Q: How does an antibody grip a site where greasy side chains lie among lysines and acidic residues? The target is a bacterial TIGR04540 family protein.

Its sequence is: MNILKNPTTVKLLAAQLILACDAYISMKISEKQFKDLIFHYASYHGTKLFSHNGINPTVINRIGKKRLELVNIMLQGFQYKL

The starting antibody Fv is: VH: QVQLQESGPGLVKPSETLSLTCTVSGFPVTSHPLHWVRQAPGKGLEWLGVILSSGFTYYNTPFTSRLTISVDTSKNQFSLKLSSVTAADTAVYYCARATDTYLDHWGQGTLVTVSS VL: EIVLTQSPDFQSVTPKEKVTITCRASQSVKNYLHWYQQKPDQSPKLLIKHATTLQSGIPSRFSGSGSGTDFTLTINSLEAEDAATYYCQQAYSTDQTFGQGTKLEIK

Predicted starting complex, target first:
Amino acid sequence: MNILKNPTTVKLLAAQLILACDAYISMKISEKQFKDLIFHYASYHGTKLFSHNGINPTVINRIGKKRLELVNIMLQGFQYKL
Amino acid sequence: QVQLQESGPGLVKPSETLSLTCTVSGFPVTSHPLHWVRQAPGKGLEWLGVILSSGFTYYNTPFTSRLTISVDTSKNQFSLKLSSVTAADTAVYYCARATDTYLDHWGQGTLVTVSS
Amino acid sequence: EIVLTQSPDFQSVTPKEKVTITCRASQSVKNYLHWYQQKPDQSPKLLIKHATTLQSGIPSRFSGSGSGTDFTLTINSLEAEDAATYYCQQAYSTDQTFGQGTKLEIK
Repeated sequence: MNILKNPTTVKLLAAQLILACDAYISMKISEKQFKDLIFHYASYHGTKLFSHNGINPTVINRIGKKRLELVNIMLQGFQYKL
Repeated sequence: QVQLQESGPGLVKPSETLSLTCTVSGFPVTSHPLHWVRQAPGKGLEWLGVILSSGFTYYNTPFTSRLTISVDTSKNQFSLKLSSVTAADTAVYYCARATDTYLDHWGQGTLVTVSS
Repeated sequence: EIVLTQSPDFQSVTPKEKVTITCRASQSVKNYLHWYQQKPDQSPKLLIKHATTLQSGIPSRFSGSGSGTDFTLTINSLEAEDAATYYCQQAYSTDQTFGQGTKLEIK
């Protein structure tokens, strides 16, 4: 319901990803709202979301394979600036 | 006019794969969430799963190992495959379109019988 | 899994009477509770969305109330054509569920 835009820890970011994925899956938020949020996390919280070779393993462990699939779908087209 | 119509074989042998197609018209197949719901004879409605406009699929927990929902945008169709069927899978199968979180358009349903 | 329990399972009713059907959720679904009507040999039809909002084209004798866990569908003055099975549906969780159904017959 209330999803934090600026989570301060990896654990808190993973919790928000669970809420956002589940809200999208249950159609409580639009695809545009969800994609914008994921792009926001990638842009402003990339050090928490990513590790050197993709999505942070701590995030993967916390959100699970099905939600990881969804996050990766939403990240299509994201311009990765290192 | 928004329309959905199910098609596929009415008879499937046990242990085989049940395969159905929903042909949609009046809207692009990718524009709304699309659901499969079934109803065993004399029983209630059972939600099977959804394919979202992104192509992401989510299945009701009992069906996660057997169910596949997919979309064919060129034919404006989406489909259901249910593997390893038994007599318990005999049901009328409905496809439905969601607006918001509610199912406001339904196909007519198609009976699939699982029998030797 | 969120379980929806409808009451009654079956009711035989006289035309013009008020009919009340309840749906109870095993945990809060907020207002993500929808009602459907299914006449014999037909597809379900959406009646009420978000617990209280009448779907376009549905007669005003139908109404819905409740939020959270306890929901009610009311038919204020039953018509013969309302003989059907009624289902509640929750779409709050990722695994969506339907109630077991309430069958209304005309006396």

A: It has to cover nonpolar surface while leaving charged groups with water or a polar partner. All structures and binding effects here are computed, not measured. H: and L: mark the antibody's heavy and light chains, unprefixed residues are the target's, and numbering is sequential along each chain.

Q: What does H:Phe56Leu do in CDR-H2?

A: It is predicted to impair binding severely, so the start remains the running best. The phenyl ring lies against Ile25, Lys66, Glu69, Leu70 and Ile73, all in helices. With leucine, no reliable complex emerges. Being hydrophobic is apparently not enough, and the patch may need a broad, flat side chain.

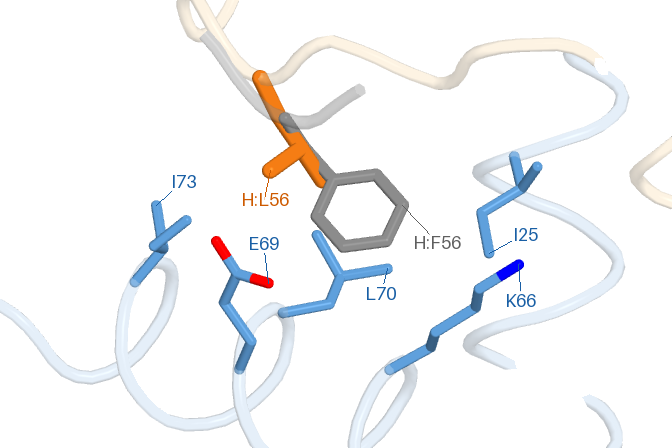
H:Phe56Leu, old side chain gray and new orange, with the target's Ile25, Lys66, Glu69, Leu70 and Ile73 in blue. The close-ups each come from a single predicted structure, whose polar contacts are dashed; the discussion ignores those that don't recur across predictions.

Q: And L:Lys30Met, in CDR-L1?

A: Predicted binding is essentially unchanged, and the swap is not kept. Lysine only grazes Met1, and methionine finds no lasting partner.

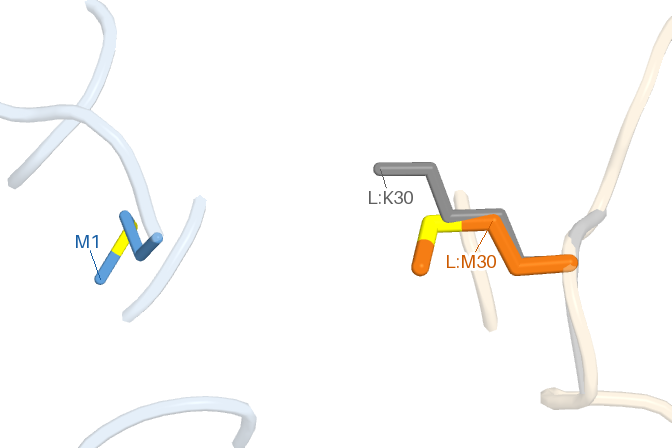
L:Lys30Met with the target's Met1.

Q: What about H:Pro33Ile, in CDR-H1?

A: This is predicted to improve binding and becomes the running best. Both side chains rest on Met27, in a target loop. Isoleucine may fit that flexible, nonpolar residue better here, but the contacts alone do not explain the gain.

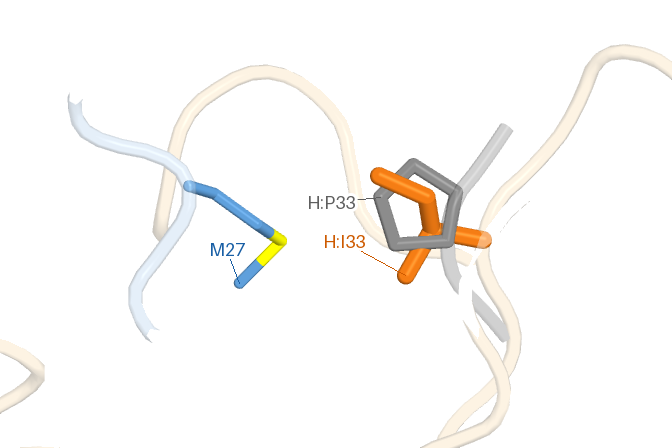
H:Pro33Ile beside Met27.

Q: Suppose H:Leu52Phe, L:Lys30Glu and L:Ala91Ser come together?

A: The design is predicted to improve binding, and all three swaps carry forward. In CDR-H2 of the running best, H:Leu52 touches only Tyr24, whereas phenylalanine also reaches Ile25 and Met27. L:Glu30 stays clear of the target, and L:Ser91 in CDR-L3 skims Ser26 and Lys28 just as alanine does. The hydrogen bond from H:Ser53 to Glu31 is lost. Wider nonpolar coverage is a plausible cause of the gain, though no swap is isolated.

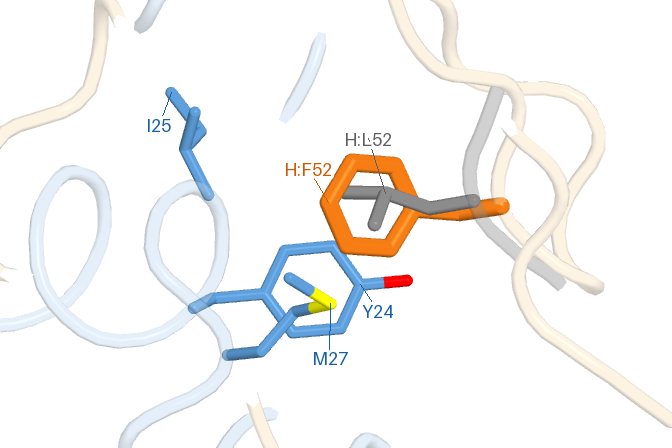
H:Leu52Phe with Tyr24, Ile25 and Met27.

Q: How does H:Thr57Tyr fare in CDR-H2?

A: It is predicted to impair binding, so threonine stays. Either residue hydrogen-bonds to Lys66 through its own backbone, and tyrosine also leans on that lysine. The added contact brings no net benefit, and the reason for the loss is unclear.

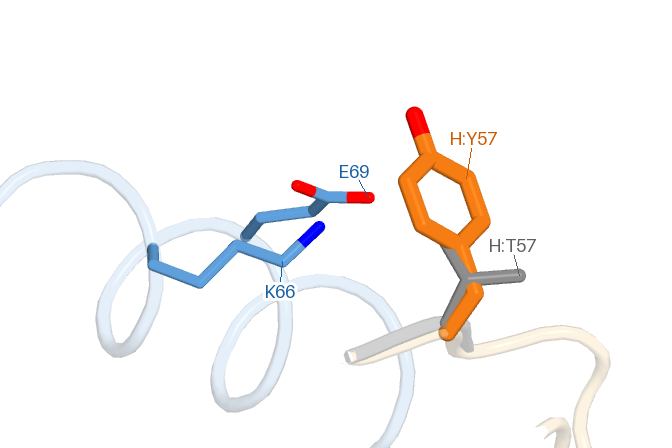
H:Thr57Tyr with Lys66 and Glu69.

Q: What of H:Ile33Tyr, H:Phe52Arg and H:Phe56Tyr?

A: Together they are predicted to impair binding greatly and are dropped. The old residues cover Met27, Tyr24, Ile25 and the patch around Leu70, while the variant cannot be placed with confidence. Adding a charge and hydroxyl groups to this largely nonpolar surface may be costly, but the blame cannot be divided.

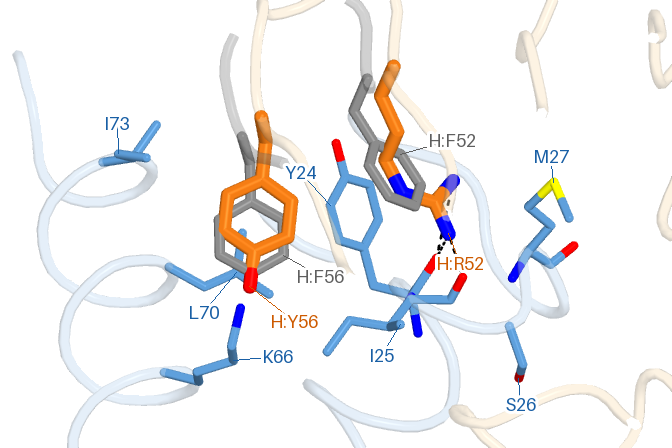
H:Phe56Tyr and H:Phe52Arg with Tyr24, Ile25, Met27, Lys66, Leu70 and Ile73.

Q: And H:Ile33Tyr with H:Phe56Glu and L:Tyr32Glu?

A: This design is also predicted to impair binding sharply, leaving the running best in place. It alters a Met27 contact and removes both the ring on the helical patch and the CDR-L1 ring against Lys28. Glutamate might seem suited to the nearby lysines, but burying a carboxylate means stripping away its water, and no dependable binding arrangement appears.

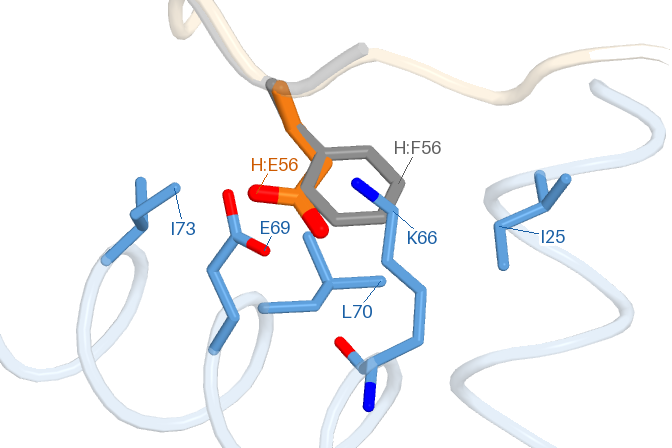
H:Phe56Glu, laid onto the earlier design's pose, with Ile25, Lys66, Glu69, Leu70 and Ile73.

Q: What happens with H:Ser54Thr, in CDR-H2?

A: Predicted binding holds about level, and serine is retained. Serine hydrogen-bonds to Tyr24, whereas threonine, with its extra methyl, sits against Glu31 and Ile73. The trade seems roughly even.

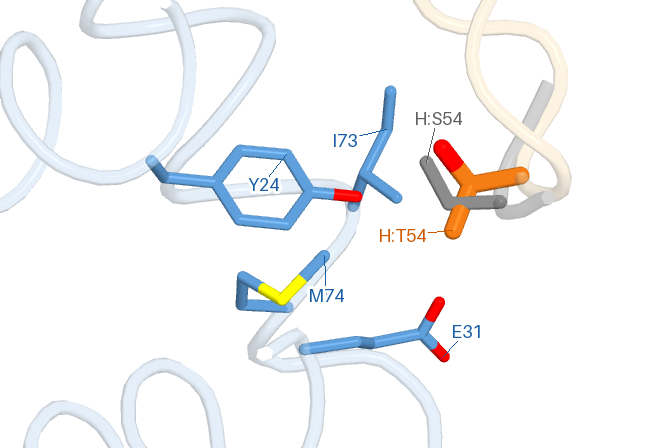
H:Ser54Thr with Tyr24, Glu31, Ile73 and Met74.

Q: How about L:Tyr32Leu, L:Tyr92Arg and L:Ser93Arg?

A: They are predicted to impair binding heavily, and none is kept. Both tyrosines lie against Lys28, the backbone of L:Tyr92 hydrogen-bonds to it, and L:Ser93 brushes Ser26. The variant's placement is uncertain. Losing the rings while adding positive charge to CDR-L3, near a lysine, could account for that.

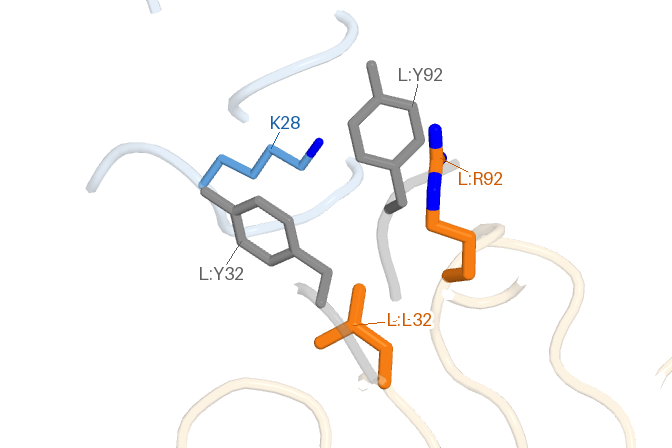
L:Tyr92Arg and L:Tyr32Leu with Lys28.

Q: What follows from H:Phe52Glu, H:Asp100Leu and L:Tyr32Leu?

A: The combination is predicted to impair binding severely and is set aside. H:Asp100 in CDR-H3 scarcely meets Met27, but the other swaps remove the rings on Tyr24, Ile25, Met27 and Lys28. Lost aromatic packing is a likely cause, although there is no trustworthy complex to inspect.

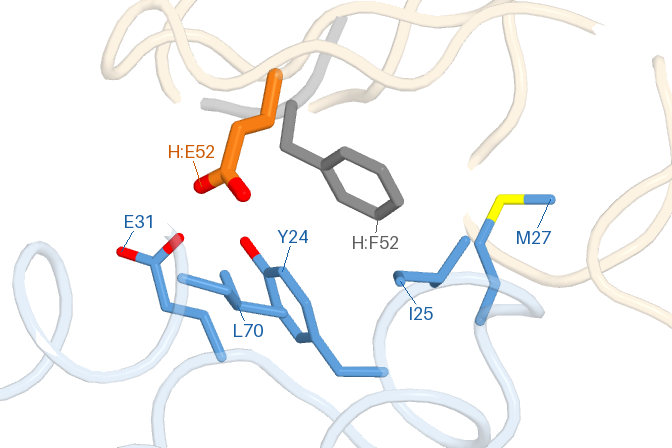
H:Phe52Glu, laid onto the earlier design's pose, with Tyr24, Ile25, Met27, Glu31 and Leu70.

Q: And H:Phe52His alone?

A: That single swap is predicted to impair binding greatly, so phenylalanine stays. Histidine still touches Tyr24 and Ile25 and adds a hydrogen bond to the Ile25 backbone, while H:Ser53 regains its bond to Glu31. However, the smaller, more polar ring misses Met27. Nonpolar coverage here seems worth more than those hydrogen bonds.

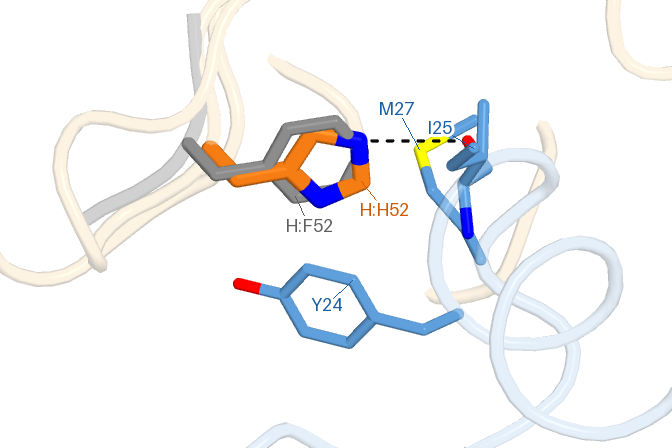
H:Phe52His with Tyr24, Ile25 and Met27.

Q: What does H:Tyr58Lys do in CDR-H2?

A: It is predicted to impair binding strongly and is discarded. Tyrosine spans Ile25 and Lys66, lysine keeps only Ile25, and H:His35 loses touch with Met27. A flexible cation is probably a poor substitute for a ring next to a target lysine.

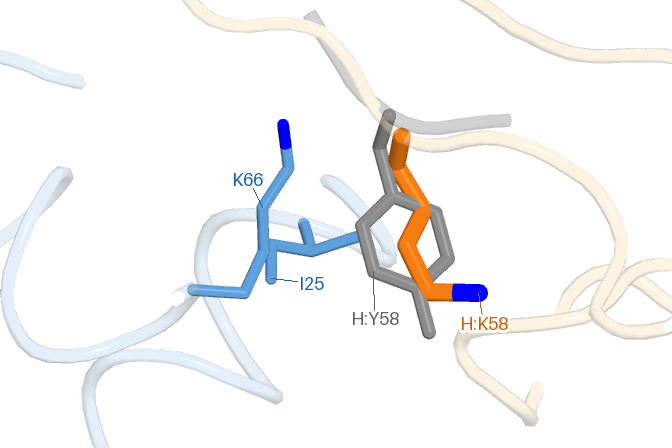
H:Tyr58Lys with Ile25 and Lys66.

Q: What about H:Ile33Pro, which restores the starting residue?

A: The reversal is predicted to improve binding and becomes the running best. Proline keeps the Met27 contact, while packing against Lys28 is gained by H:Thr101 and lost by L:Tyr92. The preference at this position has flipped, perhaps because H:Phe52 now shares Met27. A swap's value can depend on the sequence around it.

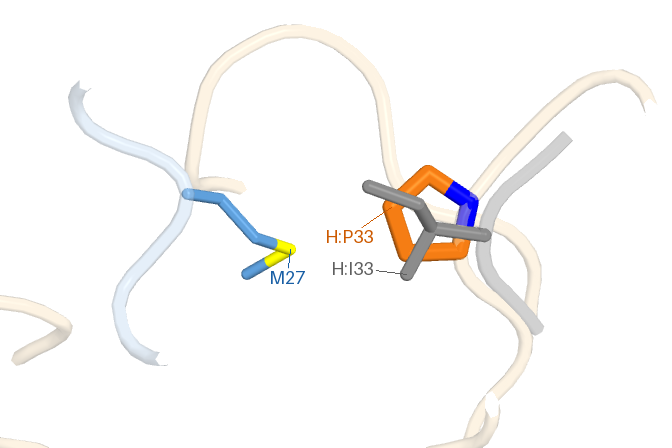
H:Ile33Pro beside Met27.

Q: How do H:Pro33Leu, L:Ser91Leu and L:Tyr92Asp fare?

A: As a set they are predicted to impair binding sharply and are not adopted. L:Asp92 forms a salt bridge with Lys28 in place of the backbone hydrogen bond, and L:Leu91 grazes Ser26 but no longer Lys28. H:Leu33 still meets Met27, yet H:His35, H:Phe52 and H:Ala98 all lose it. The new charge pair apparently cannot repay that disrupted packing.

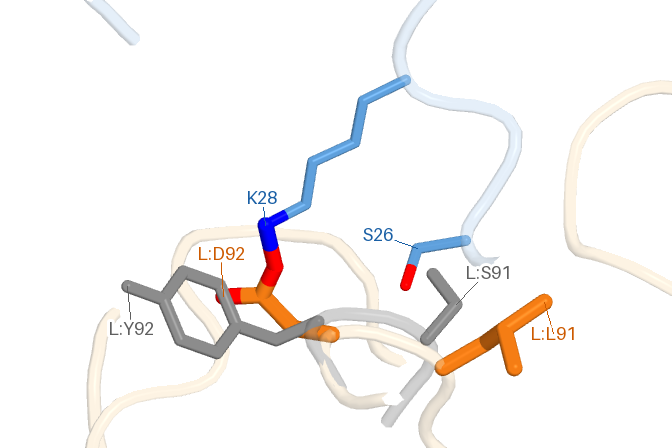
L:Tyr92Asp and L:Ser91Leu with Ser26 and Lys28.

Q: And H:Pro33Ala, H:Ser53Asp and L:Tyr92Phe?

A: This design is predicted to impair binding greatly, so the running best stands. Alanine hardly reaches Met27, and aspartate replaces serine's hydrogen bond to Glu31, present in the running best, with a nearby like charge. L:Phe92 keeps the backbone bond to Lys28 and rests against it, while H:Thr101 loses that contact. The heavy-chain swaps look the likelier causes, though neither is tested alone.

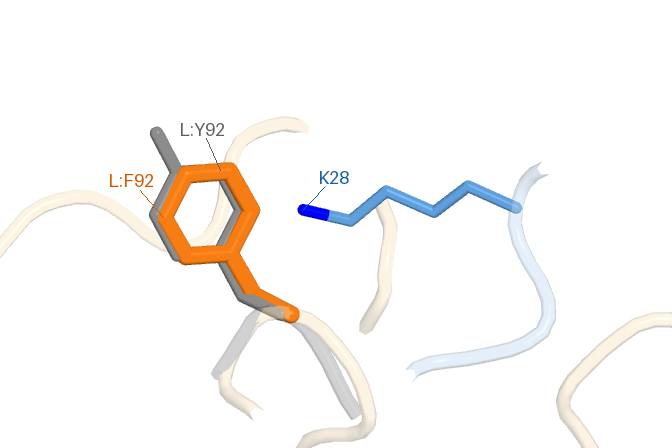
L:Tyr92Phe with Lys28.

Q: What comes of L:Thr94Tyr, in CDR-L3?

A: It is predicted to impair binding, and threonine stays. Tyrosine keeps the contacts with Asp22 and Ile25 and adds a hydrogen bond to Asp22. Elsewhere, H:Thr101 and L:Tyr32 gain Ser26, but H:His35 and H:Phe52 lose Met27, and H:Tyr58 loses Ile25. The larger side chain may shift the antibody off its nonpolar footing.

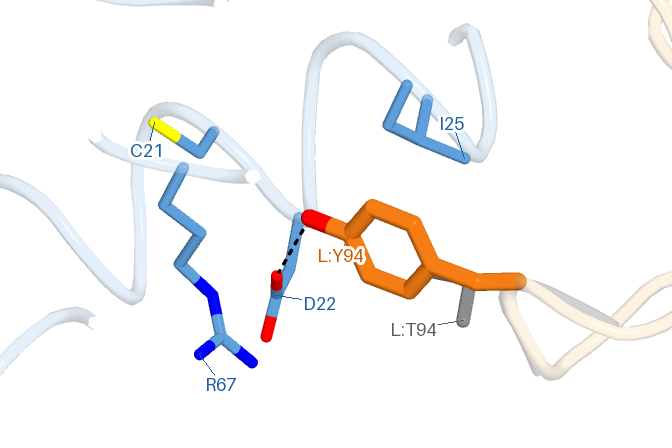
L:Thr94Tyr, with the old binder laid onto the new pose, near Cys21, Asp22, Ile25 and Arg67.

Q: Which design is best overall?

A: It carries H:Leu52Phe, L:Lys30Glu and L:Ala91Ser, with H:Pro33 restored. Together these are predicted to improve binding greatly over the start, and the interface is modelled with confidence.

Its sequence is: VH: QVQLQESGPGLVKPSETLSLTCTVSGFPVTSHPLHWVRQAPGKGLEWLGVIFSSGFTYYNTPFTSRLTISVDTSKNQFSLKLSSVTAADTAVYYCARATDTYLDHWGQGTLVTVSS VL: EIVLTQSPDFQSVTPKEKVTITCRASQSVENYLHWYQQKPDQSPKLLIKHATTLQSGIPSRFSGSGSGTDFTLTINSLEAEDAATYYCQQSYSTDQTFGQGTKLEIK

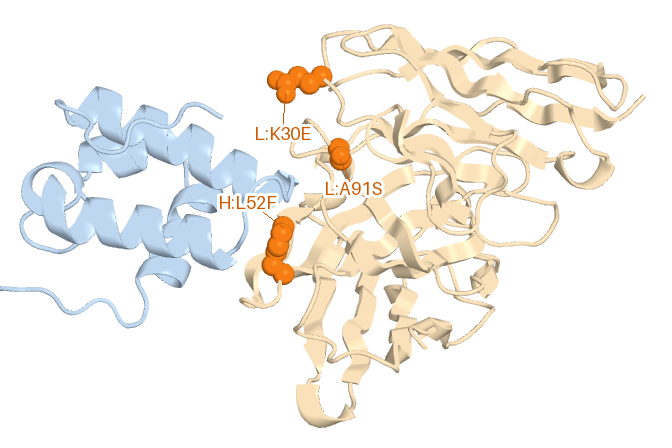
The final complex, with the target pale blue, the binder pale orange and side chains that differ from the start as orange spheres.

Q: What does this target want from a binder?

A: The predictions favor an aromatic CDR-H2, with H:Phe52 over Tyr24, Ile25 and Met27, H:Phe56 on the helical patch around Leu70, and H:Tyr58 across Ile25 and Lys66. They also favor keeping Met27 surrounded by H:Pro33, H:His35, H:Ala98 and H:Thr101.

Small polar residues suit H:Ser53 and H:Ser54, which bond to Glu31 and Tyr24, and threonine is preferred to tyrosine at H:Thr57 and L:Thr94. Lys28 is held by the ring of L:Tyr32 and the backbone of L:Tyr92.

The predictions disfavor replacing the central rings with smaller or charged side chains, and probably placing an acid beside Glu31. They also weigh against gaining a hydrogen bond or salt bridge at the expense of packing around Met27.